The nanobody covered a patch of a chromo domain-containing protein from Planctomycetaceae, where strands and a neighbouring loop presented hydrophobic side chains among glutamates and lysines. Every structure and outcome here came from computation, and no binding was tested at the bench.

The target sequence was: MENELAMPAKRKKLASGAKVRLKAGSTIPEVPPVNADQWTGVVIEAKGRGDALQYIVEWDEETEQRMPADFIKACEETGLFYKMACLPHQDVEACE

The starting nanobody was: EVQLVESGGGLVQPGGSLRLSCAASGFTSSAPYMAWFRQAPGKEREFVAESSRTGRTNYGASVVGRFTMSRDDSKNTVYLQMNSLRAEDTAVYYCAAIVAGWGPTSNYYWGQGTLVTVSS

Folding the sequences together gives this model.
């Protein structure tokens, strides 16, 4: 009976539309350094499986308004889109 | 292959209206993140409007209240209704699509642009 006790493990895969928060201390890969504490958004899609599972997250409007202007400018200068992120599943948690 | 084709640009008098279209093809997602940008001669590309994958619309400060972005998913087409046009709205208007997030999976796709001239 390998997965009856593992029902909580299936909670790791969030559905499209799920509201999420970036876990404290997590970093956003491959973008300019930014304090992303309390950034919240919505899962758009999931990529990969198992330990390689990642979510595409669209940040909510409140989070966008809190982004530092120099972070936004740095993203724009390097062609990075700051309103979405591709995050390891370990770095996000469901929220309300 | 992803393609974005803008149309509807032209010459218009101040106070007039135009409707731009951007026909999208080659996407696997039914509702990609879509945006309009514009670039006037000698200026940096300026954000105009967006329609996010979660359905939010936002507008640049210089156009809010005058421009309206909409989409027709049955035709994979987005529109920019431009009202109360001013000389400073003269620019090449570009449709853009973003199909991935940050990092190596982020991709912007750009159309060829359509020229809007507002002559006083």
């Amino acid at each position: 009976m390998e997965n009856e006790l593992a029902m909580p493990a299936k909670r790791k895969k969030l559905a499209s539309g799920a509201k999420v928060r970036l876990k404290a201390g997590s970093t956003i890969p491959e973008v300019p350094p930014v304090n992303a504490d309390q950034w919240t958004g919505v899962v758009i899609e999931a990529k990969g499986r198992g330990d390689a599972l990642q979510y595409i997250v669209e940040w909510d409007e409140e989070t966008e308004q809190r982004m530092p202007a120099d972070f936004i400018k740095a993203c724009e200068e390097t062609g990075l889109f700051y309103k979405m992120a591709c995050l390891p599943h370990q770095d996000v948690e469901a929220c309300e | 292959e992803v393609q974005l084709v803008e149309s509807g640009g032209g010459l218009v008098q101040p106070g007039g209206s135009l409707r731009l279209s951007c026909a999208a093809s080659g996407f696997t997602s039914s509702a990609p993140y879509m945006a309009w940008f514009r670039q006037a001669p000698g200026k940096e590309r300026e954000f105009v409007a967006e329609s996010s994958r979660t359905g939010r619309t936002n507008y640049g400060a210089s156009v809010v209240g005058r421009f309206t972005m909409s989409r027709d998913d049955s035709k994979n087409t987005v529109y920019l209704q431009m009202n109360s046009l001013r000389a400073e709205d003269t620019a090449v208007y570009y449709c853009a699509a973003i199909v991935a997030g940050w990092g190596p999976t982020s991709n912007y796709y750009w159309g060829q642009g359509t020229l809007v001239t507002v002559s006083s």

Residues are numbered sequentially along each chain, without an antibody numbering scheme. Each step mutated the best design so far, the parent.

The first step was W102S/Y108D, in CDR3. W102 had lain against the target's I28, F71, Y82, M84 and A85 and hydrogen-bonded to the backbone of F81 and M84, while Y108 rested on F81. The variant scored below the parent and could not be placed reliably on the target. Stripping two aromatic rings from a hydrophobic patch was the likely cost, though their shares could not be separated.

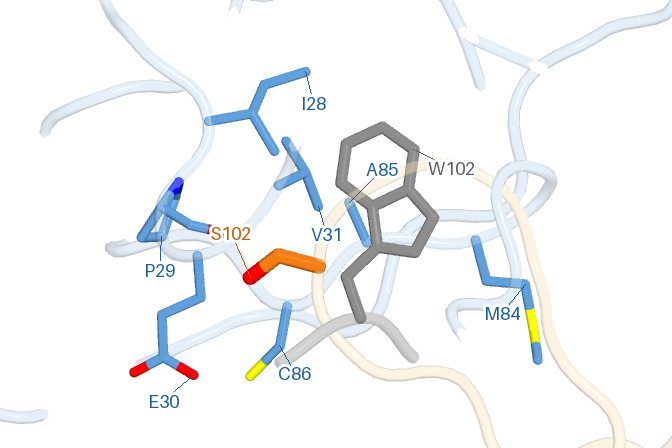
W102S is overlaid on the parent's pose near target I28, M84 and A85, with the old side chain gray, the new one orange and target residues blue. Here and below, any dashes link polar atoms that lie close in one sampled model; the text follows the consensus of the predictions, so the two can differ.

Next came R53N in CDR2, where the arginine had touched the target's I44, formed a salt bridge with E45 and made a backbone hydrogen bond to E58. The mutant was expected to be a stronger binder and became the parent. Asparagine gave up the salt bridge but kept the other two contacts. The nanobody repositioned, W102 reaching target Q54 and Y108 easing off F81, so the shorter side chain may have allowed a better overall fit.

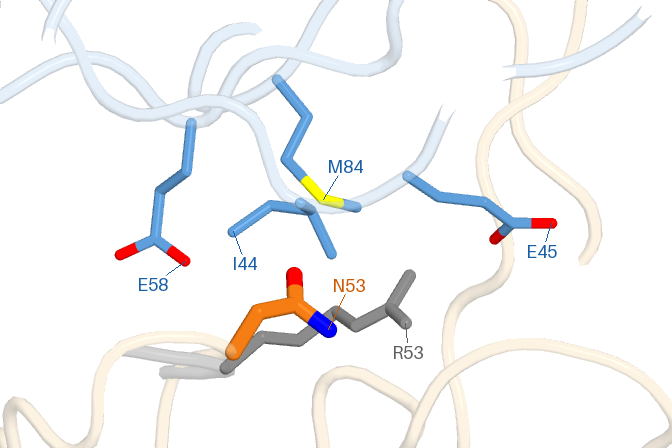
R53N is shown with target I44, E45 and E58.

T105G removed a CDR3 threonine that leaned on the target's L80. The design scored level with the parent and was not kept. Glycine only grazed target T78 and G79, while Y108 returned to F81, perhaps offsetting the loss.

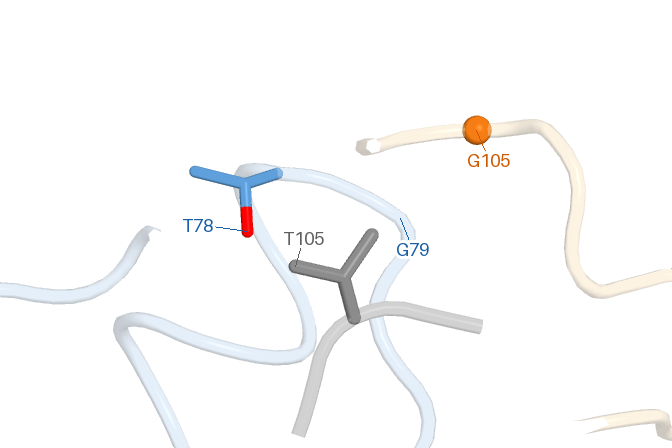
T105G is shown near target T78 and G79, with the old binder overlaid on the new pose.

In N53D/N58R, the binder's N53 had been contacting target I44 and E58, and its N58 just brushed target K83. This pair scored far below the parent, with no trustworthy binding mode. Each mutation plausibly brought like charges together, aspartate near the target's E58 and arginine near its K83.

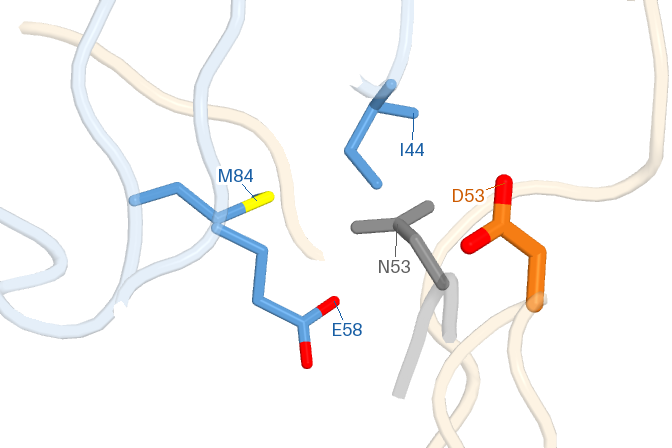
N53D is overlaid on the parent's pose beside target I44, E58 and M84.

P104S replaced a CDR3 proline that touched the target's I28, E30 and L80 and shared a backbone hydrogen bond with F81. Predicted binding was essentially unchanged, and the parent stayed. Serine held only the backbone bond, suggesting that the ring's contacts counted for little.

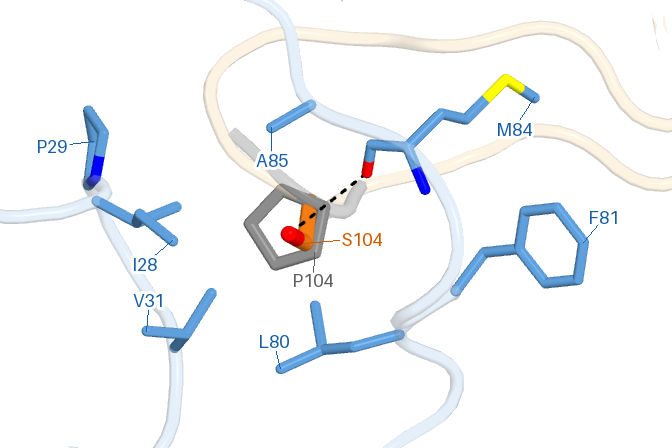
P104S is shown with target I28, P29, L80 and F81.

G101D/G103P changed the glycines flanking W102. The first had skimmed the target's C86, and the second was bonded to it backbone to backbone. The result scored above the parent, and both mutations were carried forward. D101 formed a salt bridge with target K47, while P103 made no lasting contact. Elsewhere, binder S30 gained a backbone hydrogen bond to target E45, A100 traded I56 for A85, and P104 met P29. The new charge pair was an attractive explanation, but proline may also have helped by shaping the loop.

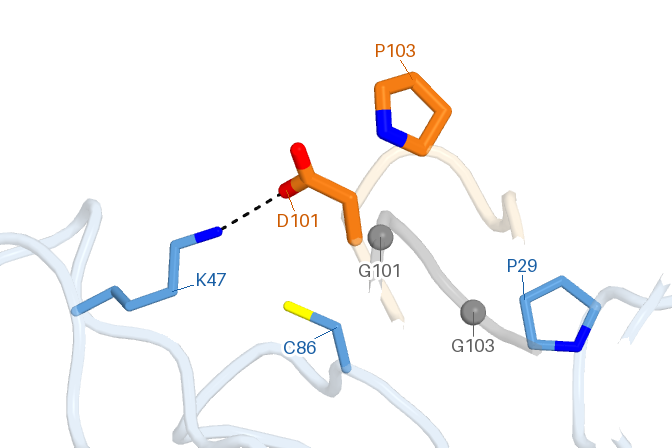
G101D and G103P are shown with target P29, K47 and C86.

S106G took away a serine that sat against the target's L80 and F81 and hydrogen-bonded to the F81 backbone. A weaker binder was predicted, and the serine stayed. Glycine made only a backbone bond with F81, and W102 lost target Q54 and C86, despite some gains in CDR2. In this version of the loop, the serine probably helped hold the tip in place.

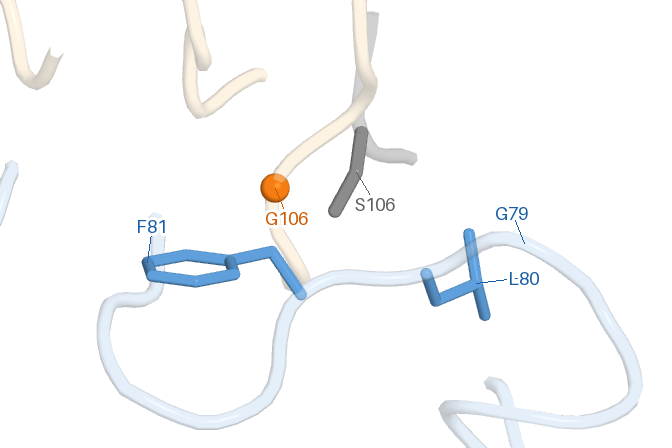
S106G is shown with target G79, L80 and F81.

S30H/T54K/A100F reached into all three CDRs. S30 had its backbone bond to the target's E45, T54 lay on V42 and hydrogen-bonded to E58, and A100 nestled against M84 and A85. The triple mutant scored far below the parent and yielded no credible complex. All three replacements were larger, so crowding was plausible, but no single one could be blamed.

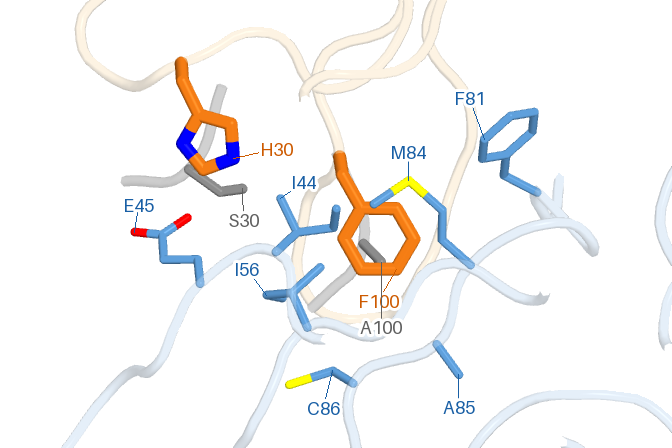
A100F and S30H are shown with target I44, E45, I56, M84 and A85.

Y33V altered the CDR1 tyrosine that spanned the target's E58, F81, K83 and M84. On its own, it was expected to make a much weaker binder. Valine still reached F81 and M84 but not E58 or K83, and binder S30 lost its bond to E45. Hydrophobicity alone seemed insufficient here, and the ring's reach across both nonpolar and charged residues probably mattered.

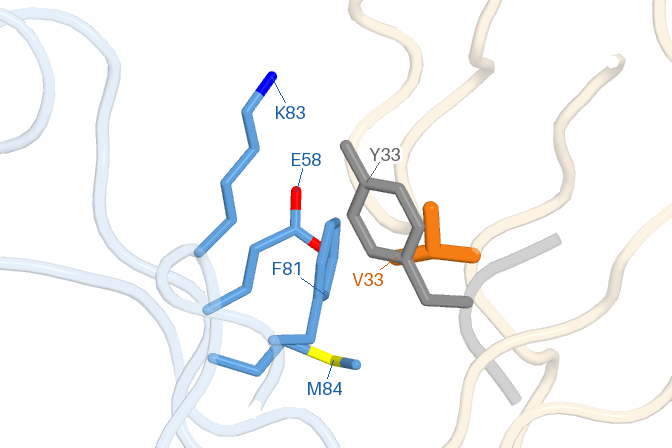
Y33V is shown with target E58, F81, K83 and M84.

The following step was S29K/Y33E/N53D. Binder S29 lay at the fringe of target E45, Y33 bridged the same four residues, and N53 contacted I44 and E58. The design fell far below the parent. K29 remained peripheral, while E33 and D53 both ended up near the target's E58. The nanobody moved, and S52 lost its hydrogen bond to that glutamate. Repulsion among three carboxylates was a likely cause, compounded by the missing ring.

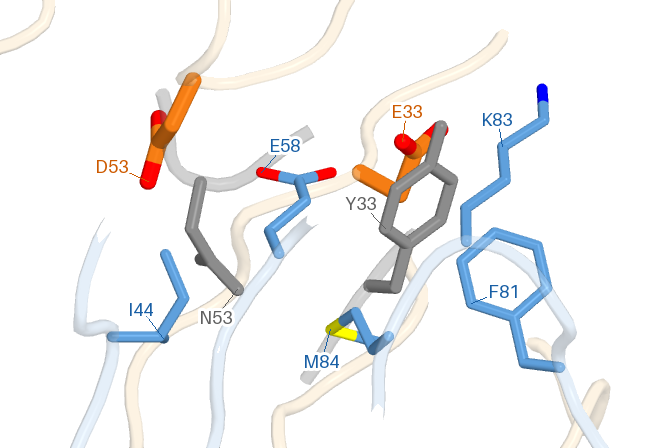
Y33E and N53D are shown with target I44, E58, F81, K83 and M84.

R56D reversed a charge in CDR2. The arginine had formed salt bridges with the target's E58 and E64, hydrogen-bonded to the W59 backbone and lain along E61. The mutant was expected to bind more weakly. Aspartate found no stable partner, the binder resettled, and Y33 slipped off target E58 and M84. This acidic corner appeared to favor a long, positive side chain.

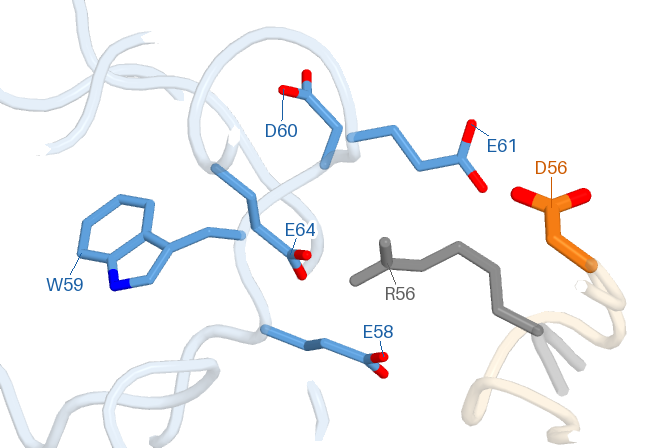
R56D is shown with target E58, W59, E61 and E64.

V99T swapped a methyl for a hydroxyl on a CDR3 residue that only brushed the target's M84. It scored far below the parent. Threonine touched M84 just as lightly, so its own contacts did not explain the drop. However, Y33 and A100 both lost M84, and A100 lost A85, hinting that valine supported the loop's shape.

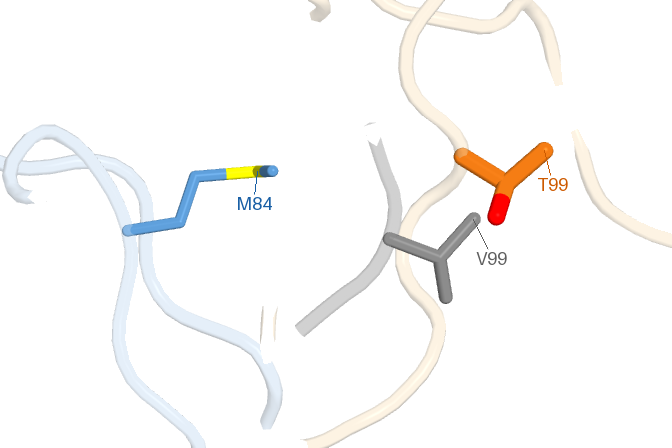
V99T is shown beside target M84.

S29Q/Y33P/D101N changed the serine at the edge of target E45, the tyrosine over F81 and M84, and the aspartate paired with K47. The prediction was for a much weaker binder, with no dependable placement. Losing the ring could have sufficed, given Y33V, so this said little about the salt bridge itself.

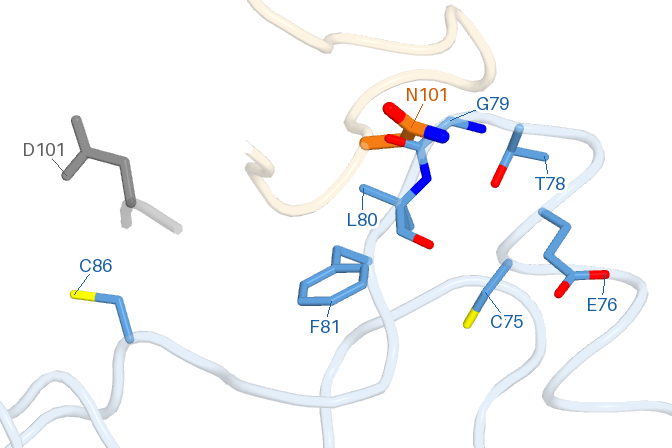
D101N is overlaid on the parent's pose, with target residues including G79, L80, F81 and C86.

In S29F/A100P/S106A, the old residues had met the target at E45 (lightly), at M84 and A85, and at L80 and F81, respectively. The combination scored below the parent. F29 now rested on E45, P100 lay against I56 and M84, and A106 touched F81 and made a backbone bond to G79. Meanwhile Y33 lost target E58 and P104 lost P29, so the new contacts may have come at the expense of the surrounding fit.

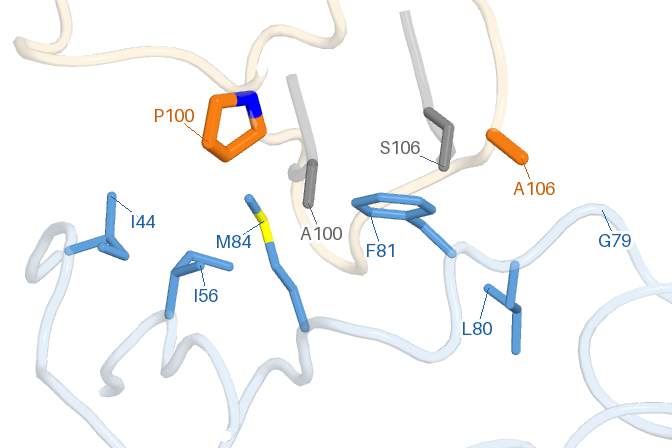
A100P and S106A are shown with target I56, G79, F81 and M84, the old binder overlaid on the new pose.

S29E/Y33W/Y108S involved the same serine near target E45, the bridging tyrosine, and a second tyrosine that by now only skimmed target G79, L80 and F81. This variant was expected to be a weaker binder. W33 preserved all four of its predecessor's contacts, but E29 brought a negative charge close to E45, and S108 lost touch with the target. Repulsion or the lost ring at 108 could account for the result, though tryptophan was never tested alone.

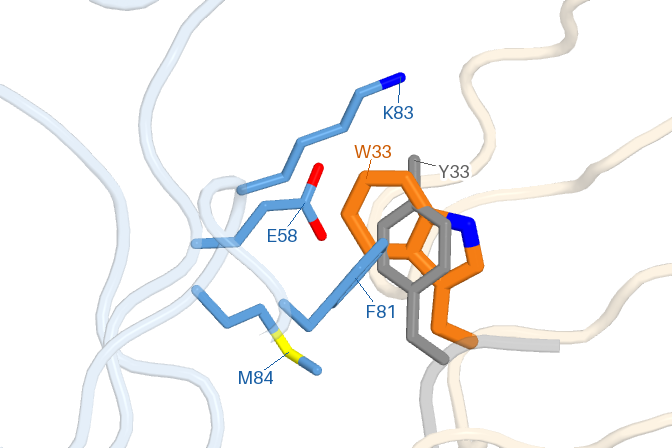
Y33W is shown with target E58, F81, K83 and M84.

N58D/S106W replaced the asparagine near the target's K83 and the serine on L80 and F81. The parent again scored above the variant. D58 formed no salt bridge with K83, nor any persistent contact. W106 spread over target F81, M84 and A85, while Y33 and A100 lost M84, so the large ring may simply have displaced existing contacts.

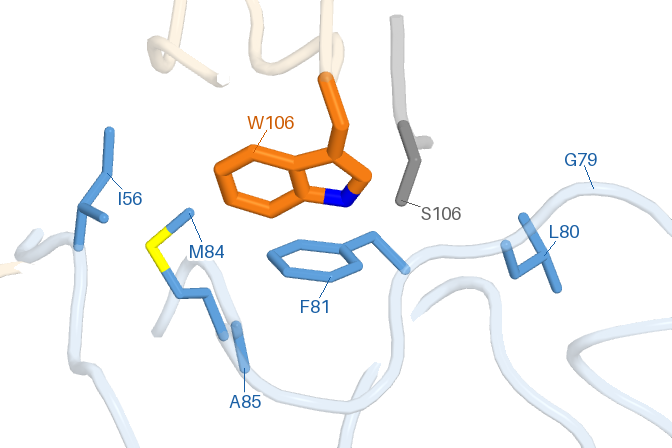
S106W is shown with target L80, F81, M84 and A85.

P103G/P104T/S106G rewrote the CDR3 tip. P103 had no regular partner, P104 touched the target's P29, and S106 held L80 and F81. The design was expected to be a much stronger binder and became the parent. T104 lay against target E30 and made a backbone-to-backbone hydrogen bond with C86, while both glycines touched the surface only lightly. A100 regained I56, W102 met K47, and T54 recovered a backbone bond to E58. Removing two prolines probably let the loop settle into a different shape. S106G alone had scored below its parent, so its effect seemed to depend on its neighbours.

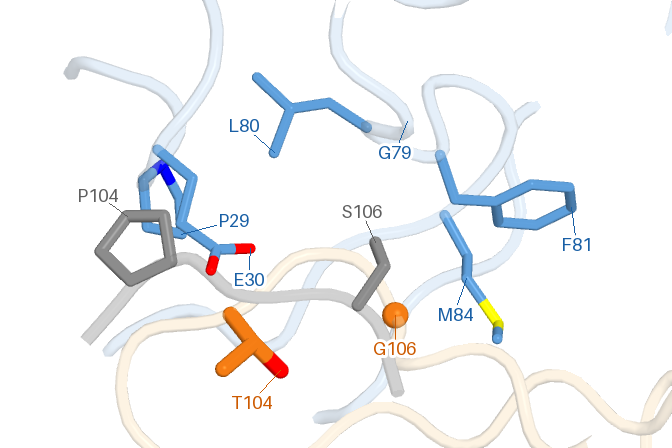
P104T and S106G are shown with target P29, E30, F81 and M84.

W102Y/Y108R changed the tryptophan, which now lay against the target's K47, G48, A52 and Q54, and the tyrosine, which was back on F81. The pair scored far below the parent. Y102 retained only Q54, R108 merely grazed G79 and F81, and binder T105 lost target A85. The smaller ring probably covered its site poorly, though the arginine may have contributed.

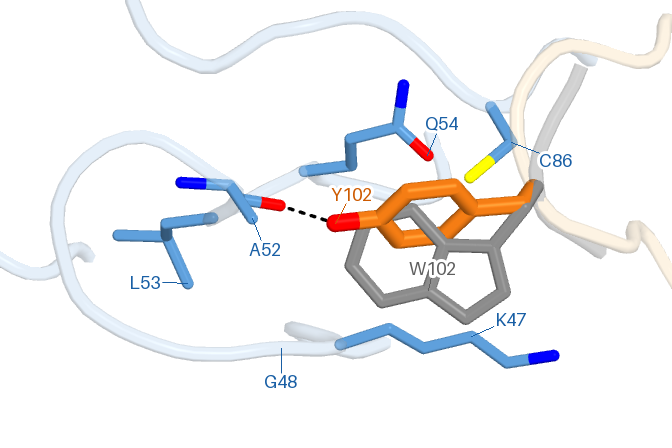
W102Y is shown with target K47, G48, A52 and Q54.

The best design overall therefore came from the P103G/P104T/S106G step. It scored far above the start, with a confidently modelled interface, and carried R53N/G101D/P104T/S106G, position 103 having returned to glycine.

Its sequence was: EVQLVESGGGLVQPGGSLRLSCAASGFTSSAPYMAWFRQAPGKEREFVAESSNTGRTNYGASVVGRFTMSRDDSKNTVYLQMNSLRAEDTAVYYCAAIVADWGTTGNYYWGQGTLVTVSS

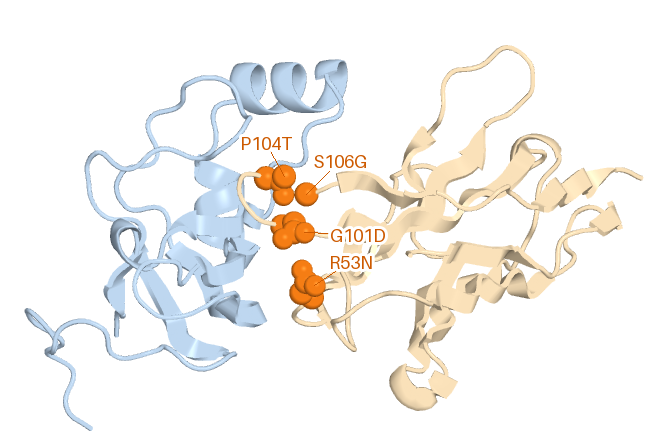
The final complex is shown with the target pale blue, the binder pale orange and side chains that differ from the start as orange spheres.

Taken together, the predictions favored a binder that hydrogen-bonded to the target's E58 through small, neutral side chains (S52, N53 and T54) and met the E58/E64 corner with a long positive one, R56. The target's lysines were paired with acids, K83 with binder E50 and K47 with D101. The hydrophobic patch at target F81 and M84 called for an aromatic ring at binder position 33, backed by I98, a small A100 and Y108, with valine retained at 99. In CDR3, the predictions preferred tryptophan at 102 and a proline-free tip, where T104 and T105 hydrogen-bonded to the target's C86, E30 and F81. They disfavored variants that put acids near target E45, E58 or E64, shrank the interface aromatics, or added bulk at binder positions 100 or 106, although much of that evidence came from combined mutations.